# Side-chain replacements in a minibinder for a Chryseobacterium zinc ribbon protein

A tryptophan sits in a loop of this binding site, beside helices rich in methionine, lysine and arginine. It belongs to the target, a zinc ribbon domain-containing protein from Chryseobacterium, paired here with a 71-residue minibinder. All structures are predicted, and the binding outcomes are computed from them rather than measured.

Target sequence: MDQEVIDYIRNYFGNLMTDDEQSALKYHMYTSKTSEDSQMRRMMIERGWINQDPEVMKLLKNGYEEFEQNTMKRIMTETPEKIFFNNCPECGKLARTPLAKQCRHCGHSWRDE

Starting binder: FNFGRDSAELDGEVEPLASEILEFMRSFTLRELVYLLRDIRNRPISPRLRRLGLRLLRRNFPSVDAADAAQ

Predicted structure:
Amino acid sequence: MDQEVIDYIRNYFGNLMTDDEQSALKYHMYTSKTSEDSQMRRMMIERGWINQDPEVMKLLKNGYEEFEQNTMKRIMTETPEKIFFNNCPECGKLARTPLAKQCRHCGHSWRDE
Amino acid sequence: FNFGRDSAELDGEVEPLASEILEFMRSFTLRELVYLLRDIRNRPISPRLRRLGLRLLRRNFPSVDAADAAQ
């Protein structure tokens, strides 16, 4: 799956991730910003911002990049109808956001449509 | 992790200082701050703590709401 499509789904349809998948994404994000022995990380684990449950860790067993690919494939397999792909009506390429009214690739505008 | 000043939320043995919270937030890209914003919105915390956390984030990173809408 193209990174552009992965980024689009992650950024605008993250609600389609399961609770465990959301926890895995947050685990990666928050642990990348804290030192292993820091007061901040200990507090985040204690207060549940960083979830270390076995099911969450299992999703990350092969690293974040593979987790993200697997998650987006699951969403596209199970709930493709819940994603609005805002494709440019002129060139067919994916717009930057679901609400964009102009194509970032060819410049076509559909504000009146 | 707690953006509010509710003493019940901060009464554990290990509590980060306000400056540590701000340095943590400053380590994020704007895109990552959008995820933090969304996490604060959705976390089951009191409305008072949510308001304080969002105020802290927006005061220090005024672009975050525009980035959320654009993303």

Each round makes one or two replacements in the binder and compares the result with the best design so far. Only improvements carry forward.

## Round 1: p.Phe24Tyr

Phe24, in the binder's first helix, lies against target Tyr30, Lys33, Thr34, Met40 and Met44. With tyrosine in its place, the design is expected to be a weaker binder. No reliable bound arrangement emerges, perhaps because the added hydroxyl is costly to bury in largely nonpolar surroundings.

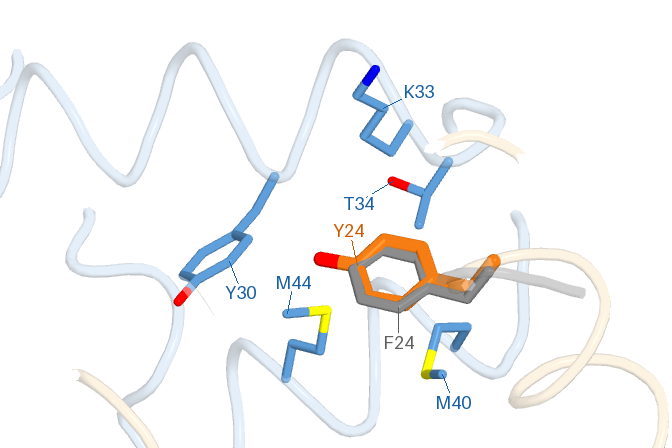
The site of p.Phe24Tyr, with the old side chain in gray, the new one in orange, and target Tyr30, Lys33, Thr34, Met40 and Met44 in blue. Here and below, any dashes link polar atoms that lie close in one sampled model; only those that persist from model to model count as bonds in the text.

## Round 2: p.Phe24Asn

The same phenylalanine, nestled against target Tyr30, Met40 and Met44, becomes a small, polar asparagine. This is predicted to destabilize the complex, and the binder's placement is again uncertain. Together, the two variants suggest that this patch prefers a large, fully nonpolar side chain.

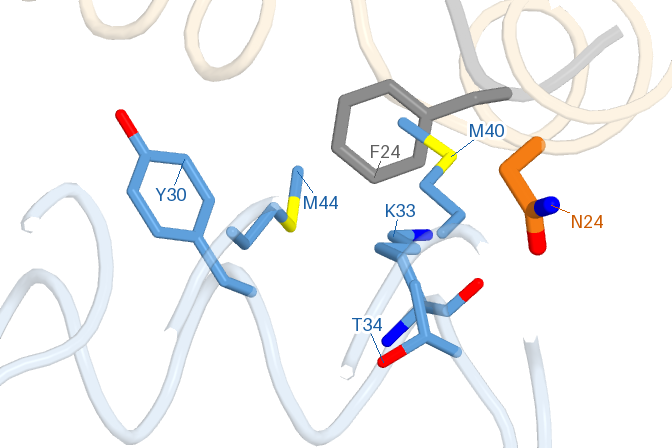
Replacement p.Phe24Asn amid target Tyr30, Lys33, Thr34, Met40 and Met44.

## Round 3: p.Arg38Met

Methionine replaces Arg38, a second-helix residue with no consistent target contact. The variant is expected to be a weaker binder and cannot be placed with confidence. The contacts do not explain why.

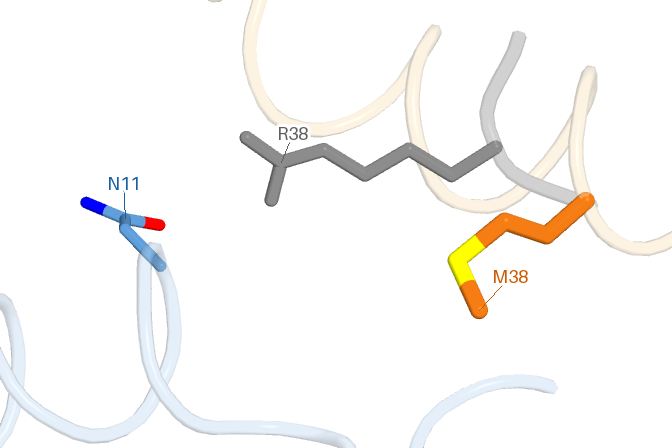
Replacement p.Arg38Met, shown with target Asn11.

## Round 4: p.Tyr35Thr

Tyr35, in the binder's second helix, hydrogen-bonds to the backbone of target Arg10 and rests on target Leu25 and Met29. Changing it to threonine is predicted to stabilize the complex greatly, making this the best design so far. Thr35 keeps only the Met29 contact. A plausible reading is that the bulky ring hinders the seating of the helix, at a cost greater than its contacts repay.

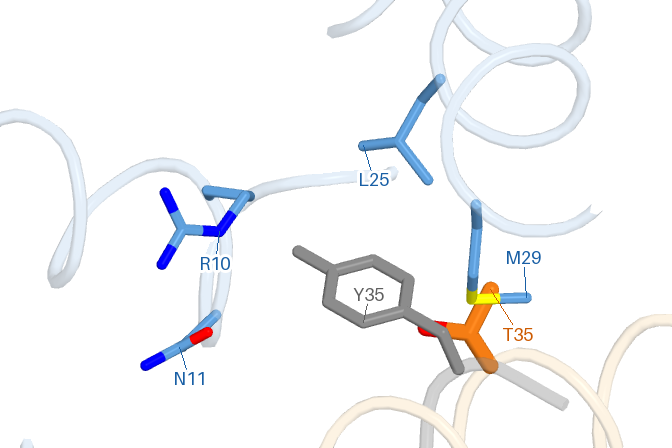
Replacement p.Tyr35Thr beside target Arg10, Asn11, Leu25 and Met29.

## Round 5: p.Pro16Ser

Serine takes the place of Pro16, a binder loop residue touching target Met40 and Met43. The result is expected to be a weaker binder. Ser16 makes no lasting contact, although binder Thr35 gains one with target Lys26, and binder Leu36 and Ile45 meet target Trp49. A small polar group probably covers the methionines less well than a nonpolar one.

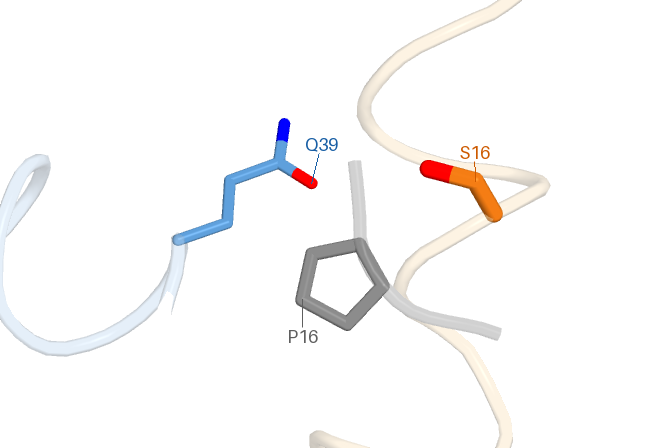
Replacement p.Pro16Ser near target Gln39, with the old binder overlaid on the new pose.

## Round 6: p.Leu10Phe

Leu10, in a binder loop, has no regular partner on the target. Phenylalanine here is predicted to destabilize the complex. The ring finds no partner either, while the added contacts with target Lys26 and Trp49 seen in round 5 recur. None of this accounts for the decline.

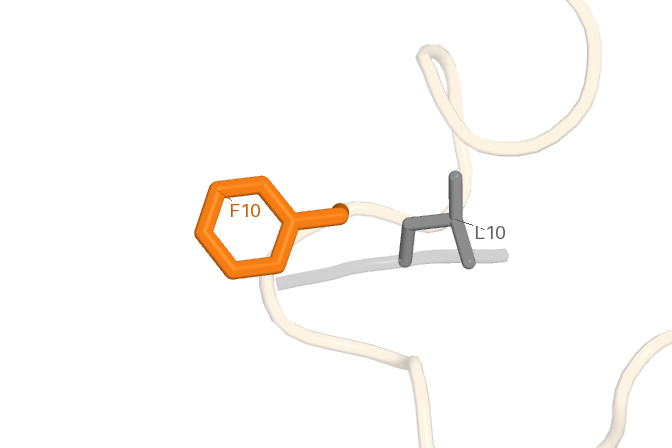
Replacement p.Leu10Phe, with the old binder overlaid on the new pose and no target residue near enough to draw.

## Round 7: p.Glu15Met and p.Asp39Asn

Two binder acids become neutral. Glu15, in a loop, forms a salt bridge with target Arg47. Asp39, in the second helix, forms one with target Lys26, hydrogen-bonds to target Tyr30 and touches target Trp49. The double variant is expected to be a much weaker binder, and it has no dependable bound position. Lost charge pairing is a likely cause, but the two effects cannot be separated.

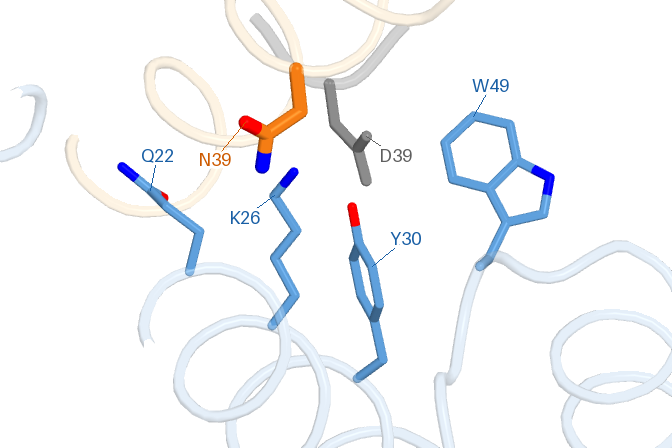
Replacement p.Asp39Asn with target Gln22, Lys26, Tyr30 and Trp49, the variant superimposed on the earlier pose.

## Round 8: p.Leu17Pro

Proline replaces Leu17, a loop residue without a persistent target contact. This is predicted to destabilize the complex severely. The binder shifts, bringing its Pro16 and Pro17 onto target Gln39 and its Glu20 to target Ser38 and the Gln39 backbone. Meanwhile, binder Ile21, Leu36 and Ile40 leave target Met40, Tyr30 and Trp49, respectively. The lost packing on the aromatic residues may outweigh the gains.

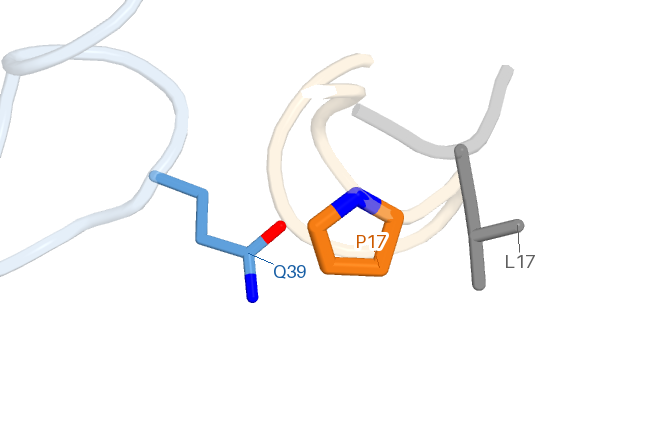
Replacement p.Leu17Pro next to target Gln39.

## Round 9: p.Asp39Met and p.Ile40Phe

In the binder's second helix, Asp39 engages target Lys26, Tyr30 and Trp49, and Ile40 also leans on that tryptophan. With methionine and phenylalanine in their places, a far weaker binder is expected. No convincing complex forms in the prediction. The missing salt bridge, the added bulk or both could be responsible.

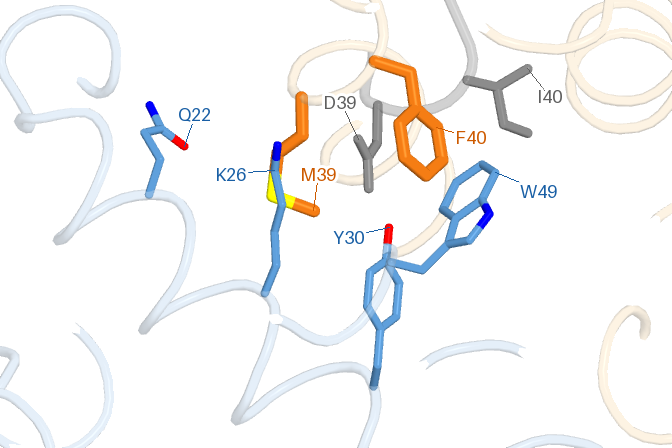
Replacements p.Asp39Met and p.Ile40Phe with target Gln22, Lys26, Tyr30 and Trp49, the variant superimposed on the earlier pose.

## Round 10: p.Leu17Pro and p.Gly53Leu

The loop proline now comes with leucine in place of Gly53, in the binder's third helix. Neither original residue holds a target contact. The pair is predicted to stabilize the complex, and both join Thr35 in the best design so far.

Binder Pro16 and Pro17 meet target Gln39, while Leu53 only grazes target Met40, Met43 and Trp49. Binder Glu13 gains a salt bridge to target Arg47, and binder Glu20 a hydrogen bond to target Ser38. Binder Ile21 and Gln71 lose target Met40 and Tyr12, respectively.

Comparison with round 8 shows that Leu53 makes the difference when Pro17 is present. With such faint contacts, it may act indirectly, perhaps by steadying its helix, as leucine generally does better than glycine.

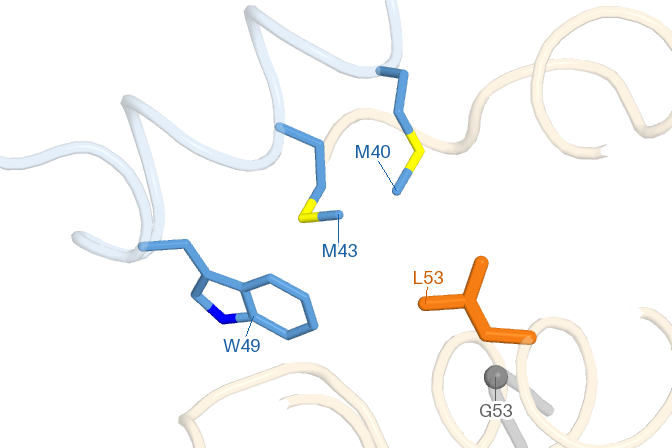
Replacement p.Gly53Leu with target Met40, Met43 and Trp49, the old binder overlaid on the new pose.

## Round 11: p.Glu20Val and p.Arg43Thr

Binder Glu20, in the first helix, hydrogen-bonds to target Ser38 and the backbone of Gln39 and Met40. Binder Arg43, in a loop, lies on target Trp49 and bonds to the backbone there and at Gly48, close to the like charge of target Lys26.

Substituting valine and threonine is predicted to destabilize the complex markedly. Val20 has no stable contact, whereas Thr43 touches target Arg47 and Trp49 and hydrogen-bonds to the latter. Among other shifts, binder Pro44 loses its backbone bond to that tryptophan. Lost backbone hydrogen bonds probably matter, though this round isolates neither replacement.

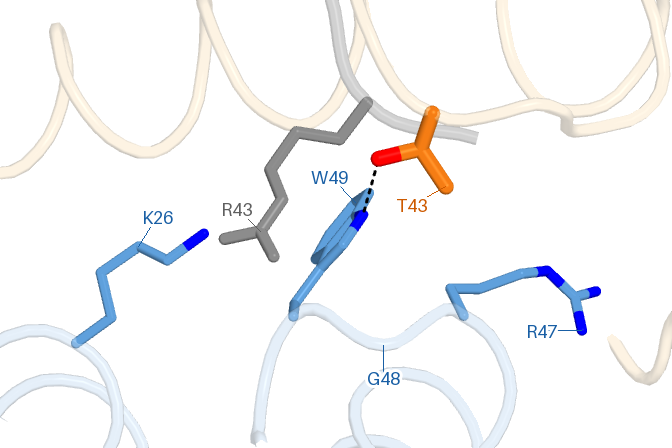
Replacement p.Arg43Thr among target Lys26, Arg47, Gly48 and Trp49.

## Round 12: p.Ser27Gln

Ser27, in the binder's first helix, touches target Lys33 and hydrogen-bonds to it through the binder backbone. The glutamine variant is expected to be a stronger binder and becomes the best design so far. Gln27 still lies against Lys33 and now bonds to that residue's backbone. Its longer, flexible side chain probably brings a polar group within reach of the target's main chain.

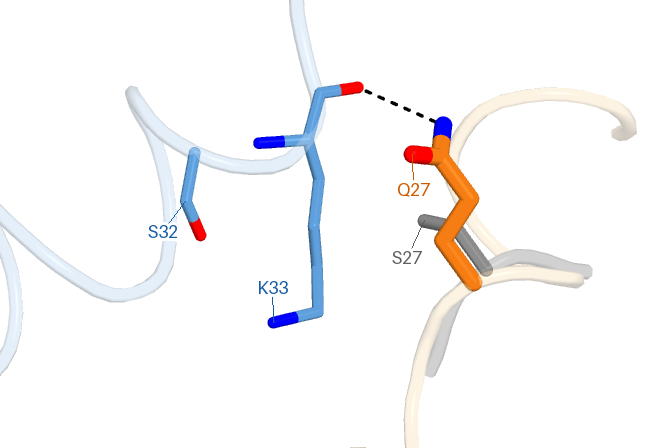
Replacement p.Ser27Gln alongside target Ser32 and Lys33.

## Round 13: p.Gln27Glu and p.Asp39Phe

Binder Gln27, bonded to the backbone of target Lys33, becomes glutamate, and binder Asp39, the partner of target Lys26, Tyr30 and Trp49, becomes phenylalanine. Together they are predicted to destabilize the complex greatly, leaving the binding geometry unresolved. Glutamate's side chain cannot donate a hydrogen bond as glutamine's can, and phenylalanine cannot form a salt bridge, so either may contribute.

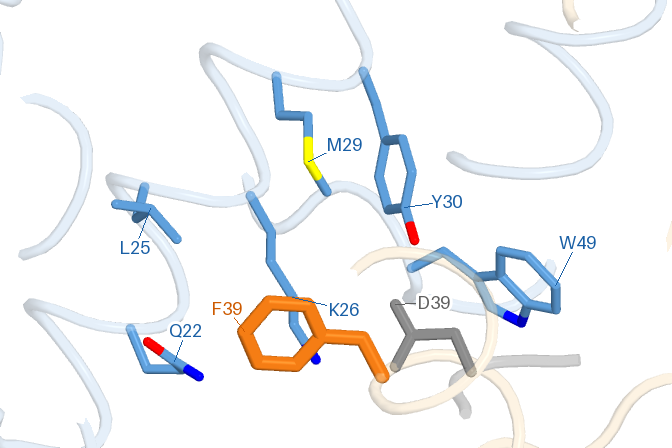
Replacement p.Asp39Phe with target residues including Lys26, Met29, Tyr30 and Trp49, the variant superimposed on the earlier pose.

## Round 14: p.Ala8Glu and p.Pro16Ile

Glutamate and isoleucine replace two binder loop residues: Ala8, which has no settled contact, and Pro16, which touches target Gln39 and Met40. Predicted stability is about unchanged, so neither is kept. Glu8 stays free, while Ile16 retains proline's partners and adds target Met43. Binder Ile45 trades target Arg47 for Met43, and binder Leu53 reaches target Met40. Another nonpolar residue can apparently stand in for Pro16, at least in this pairing.

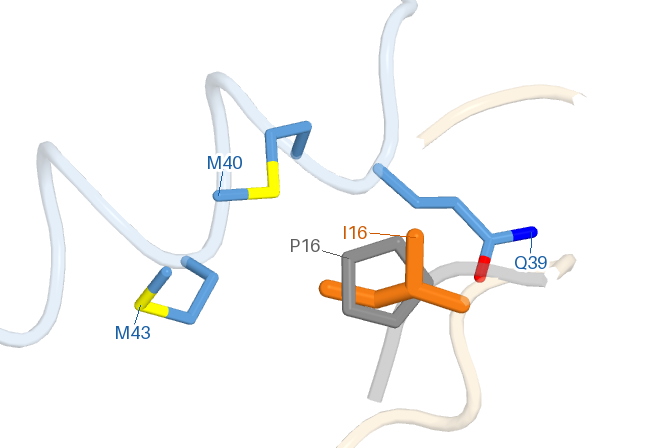
Replacement p.Pro16Ile by target Gln39, Met40 and Met43.

## Round 15: p.Gln27Tyr

Tyrosine replaces Gln27, which rests on target Lys33 and bonds to its backbone. The design is expected to be a much weaker binder, with no trustworthy placement on the target. A rigid aromatic ring may be too bulky for a position that accepts serine and glutamine.

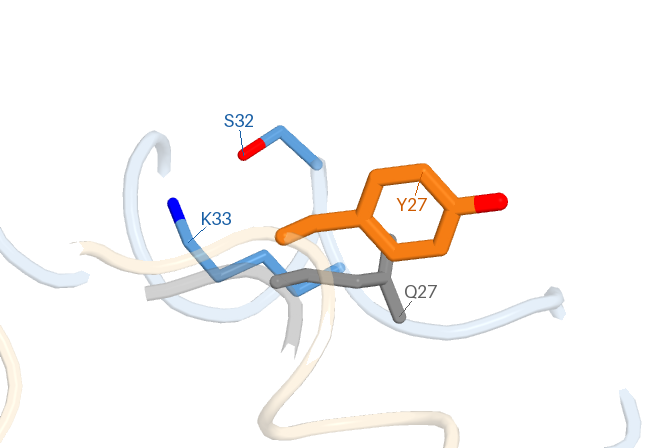
Replacement p.Gln27Tyr with target Ser32 and Lys33, the variant superimposed on the earlier pose.

## Round 16: p.Arg31Gln

Arg31, in the binder's second helix, touches target Asn11 and hydrogen-bonds to target Tyr12. With glutamine there, a binder of similar strength is expected, and arginine stays. Gln31 keeps the Asn11 contact without the hydrogen bond, while binder Gln71 now meets Tyr12. That bond seems either to contribute little or to be compensated.

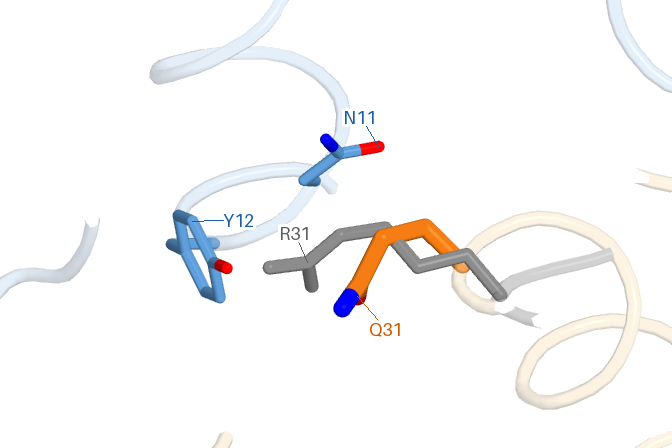
Replacement p.Arg31Gln near target Asn11 and Tyr12.

## Round 17: p.Glu20Val

Binder Glu20 lies along target Ser38, Gln39 and Met40, bonding to the backbone of the latter two. Valine here, on its own, is predicted to destabilize the complex. Val20 merely brushes Met40. Binder Val14 also loses target Gln39 and Met43, and binder Ile45 loses target Arg47. The likely reason, consistent with round 11, is that valine has neither the reach nor the hydrogen-bond acceptors of glutamate.

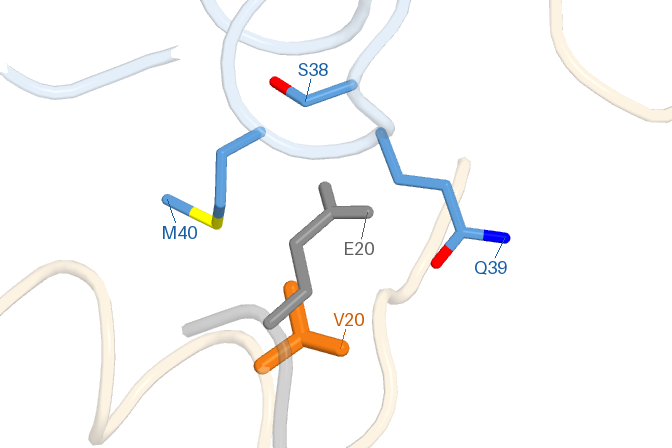
Replacement p.Glu20Val beside target Ser38, Gln39 and Met40.

## Round 18: p.Leu10Phe

Binder Leu10, still without a regular target partner, becomes phenylalanine in the updated background. This is predicted to leave the complex about as stable, and it is not carried forward. Phe10 now rests on target Arg47, while binder Glu13 loses its salt bridge to that arginine, so gain and loss may cancel. The contrast with round 6 suggests that a replacement's effect depends on the rest of the sequence.

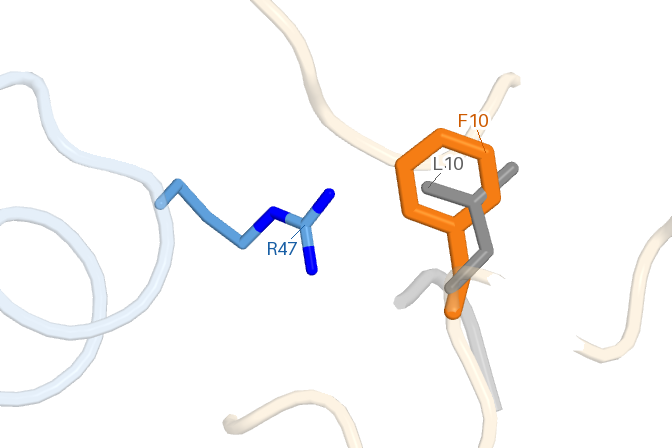
Replacement p.Leu10Phe with target Arg47.

## The design with p.Leu17Pro, p.Ser27Gln, p.Tyr35Thr and p.Gly53Leu

The best design overall is that of round 12, which is expected to be a much stronger binder than the starting sequence.

Final binder: FNFGRDSAELDGEVEPPASEILEFMRQFTLRELVTLLRDIRNRPISPRLRRLLLRLLRRNFPSVDAADAAQ

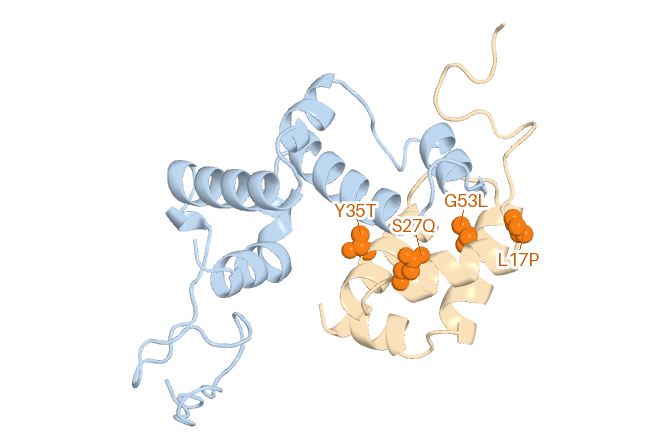
The whole final complex, with the target in pale blue, the binder in pale orange and side chains that differ from the start as orange spheres.

## What this target wants from a binder

The predictions favor a nonpolar center. Binder Phe24 covers the patch around target Tyr30, Met40 and Met44, with binder Phe28 and Leu36 also on Tyr30. Binder Ile40, Arg43 and Ile45 lie against target Trp49. A nonpolar residue suits binder position 16, and compact threonine is strongly preferred to tyrosine at position 35.

Around that center, the favored design pairs acids with the target's bases: binder Glu13, Glu32 and Asp39 with target Arg47, Lys33 and Lys26, respectively. Every variant lacking Asp39 is expected to be a much weaker binder, although each also carries another replacement. Binder positions 20 and 27 do best with glutamate and glutamine, which reach the target's backbone.

The predictions disfavor polar groups at binder position 24, tyrosine at 27 or 35, serine at 16 and valine at 20. Proline at 17 is favored only in the company of leucine at 53.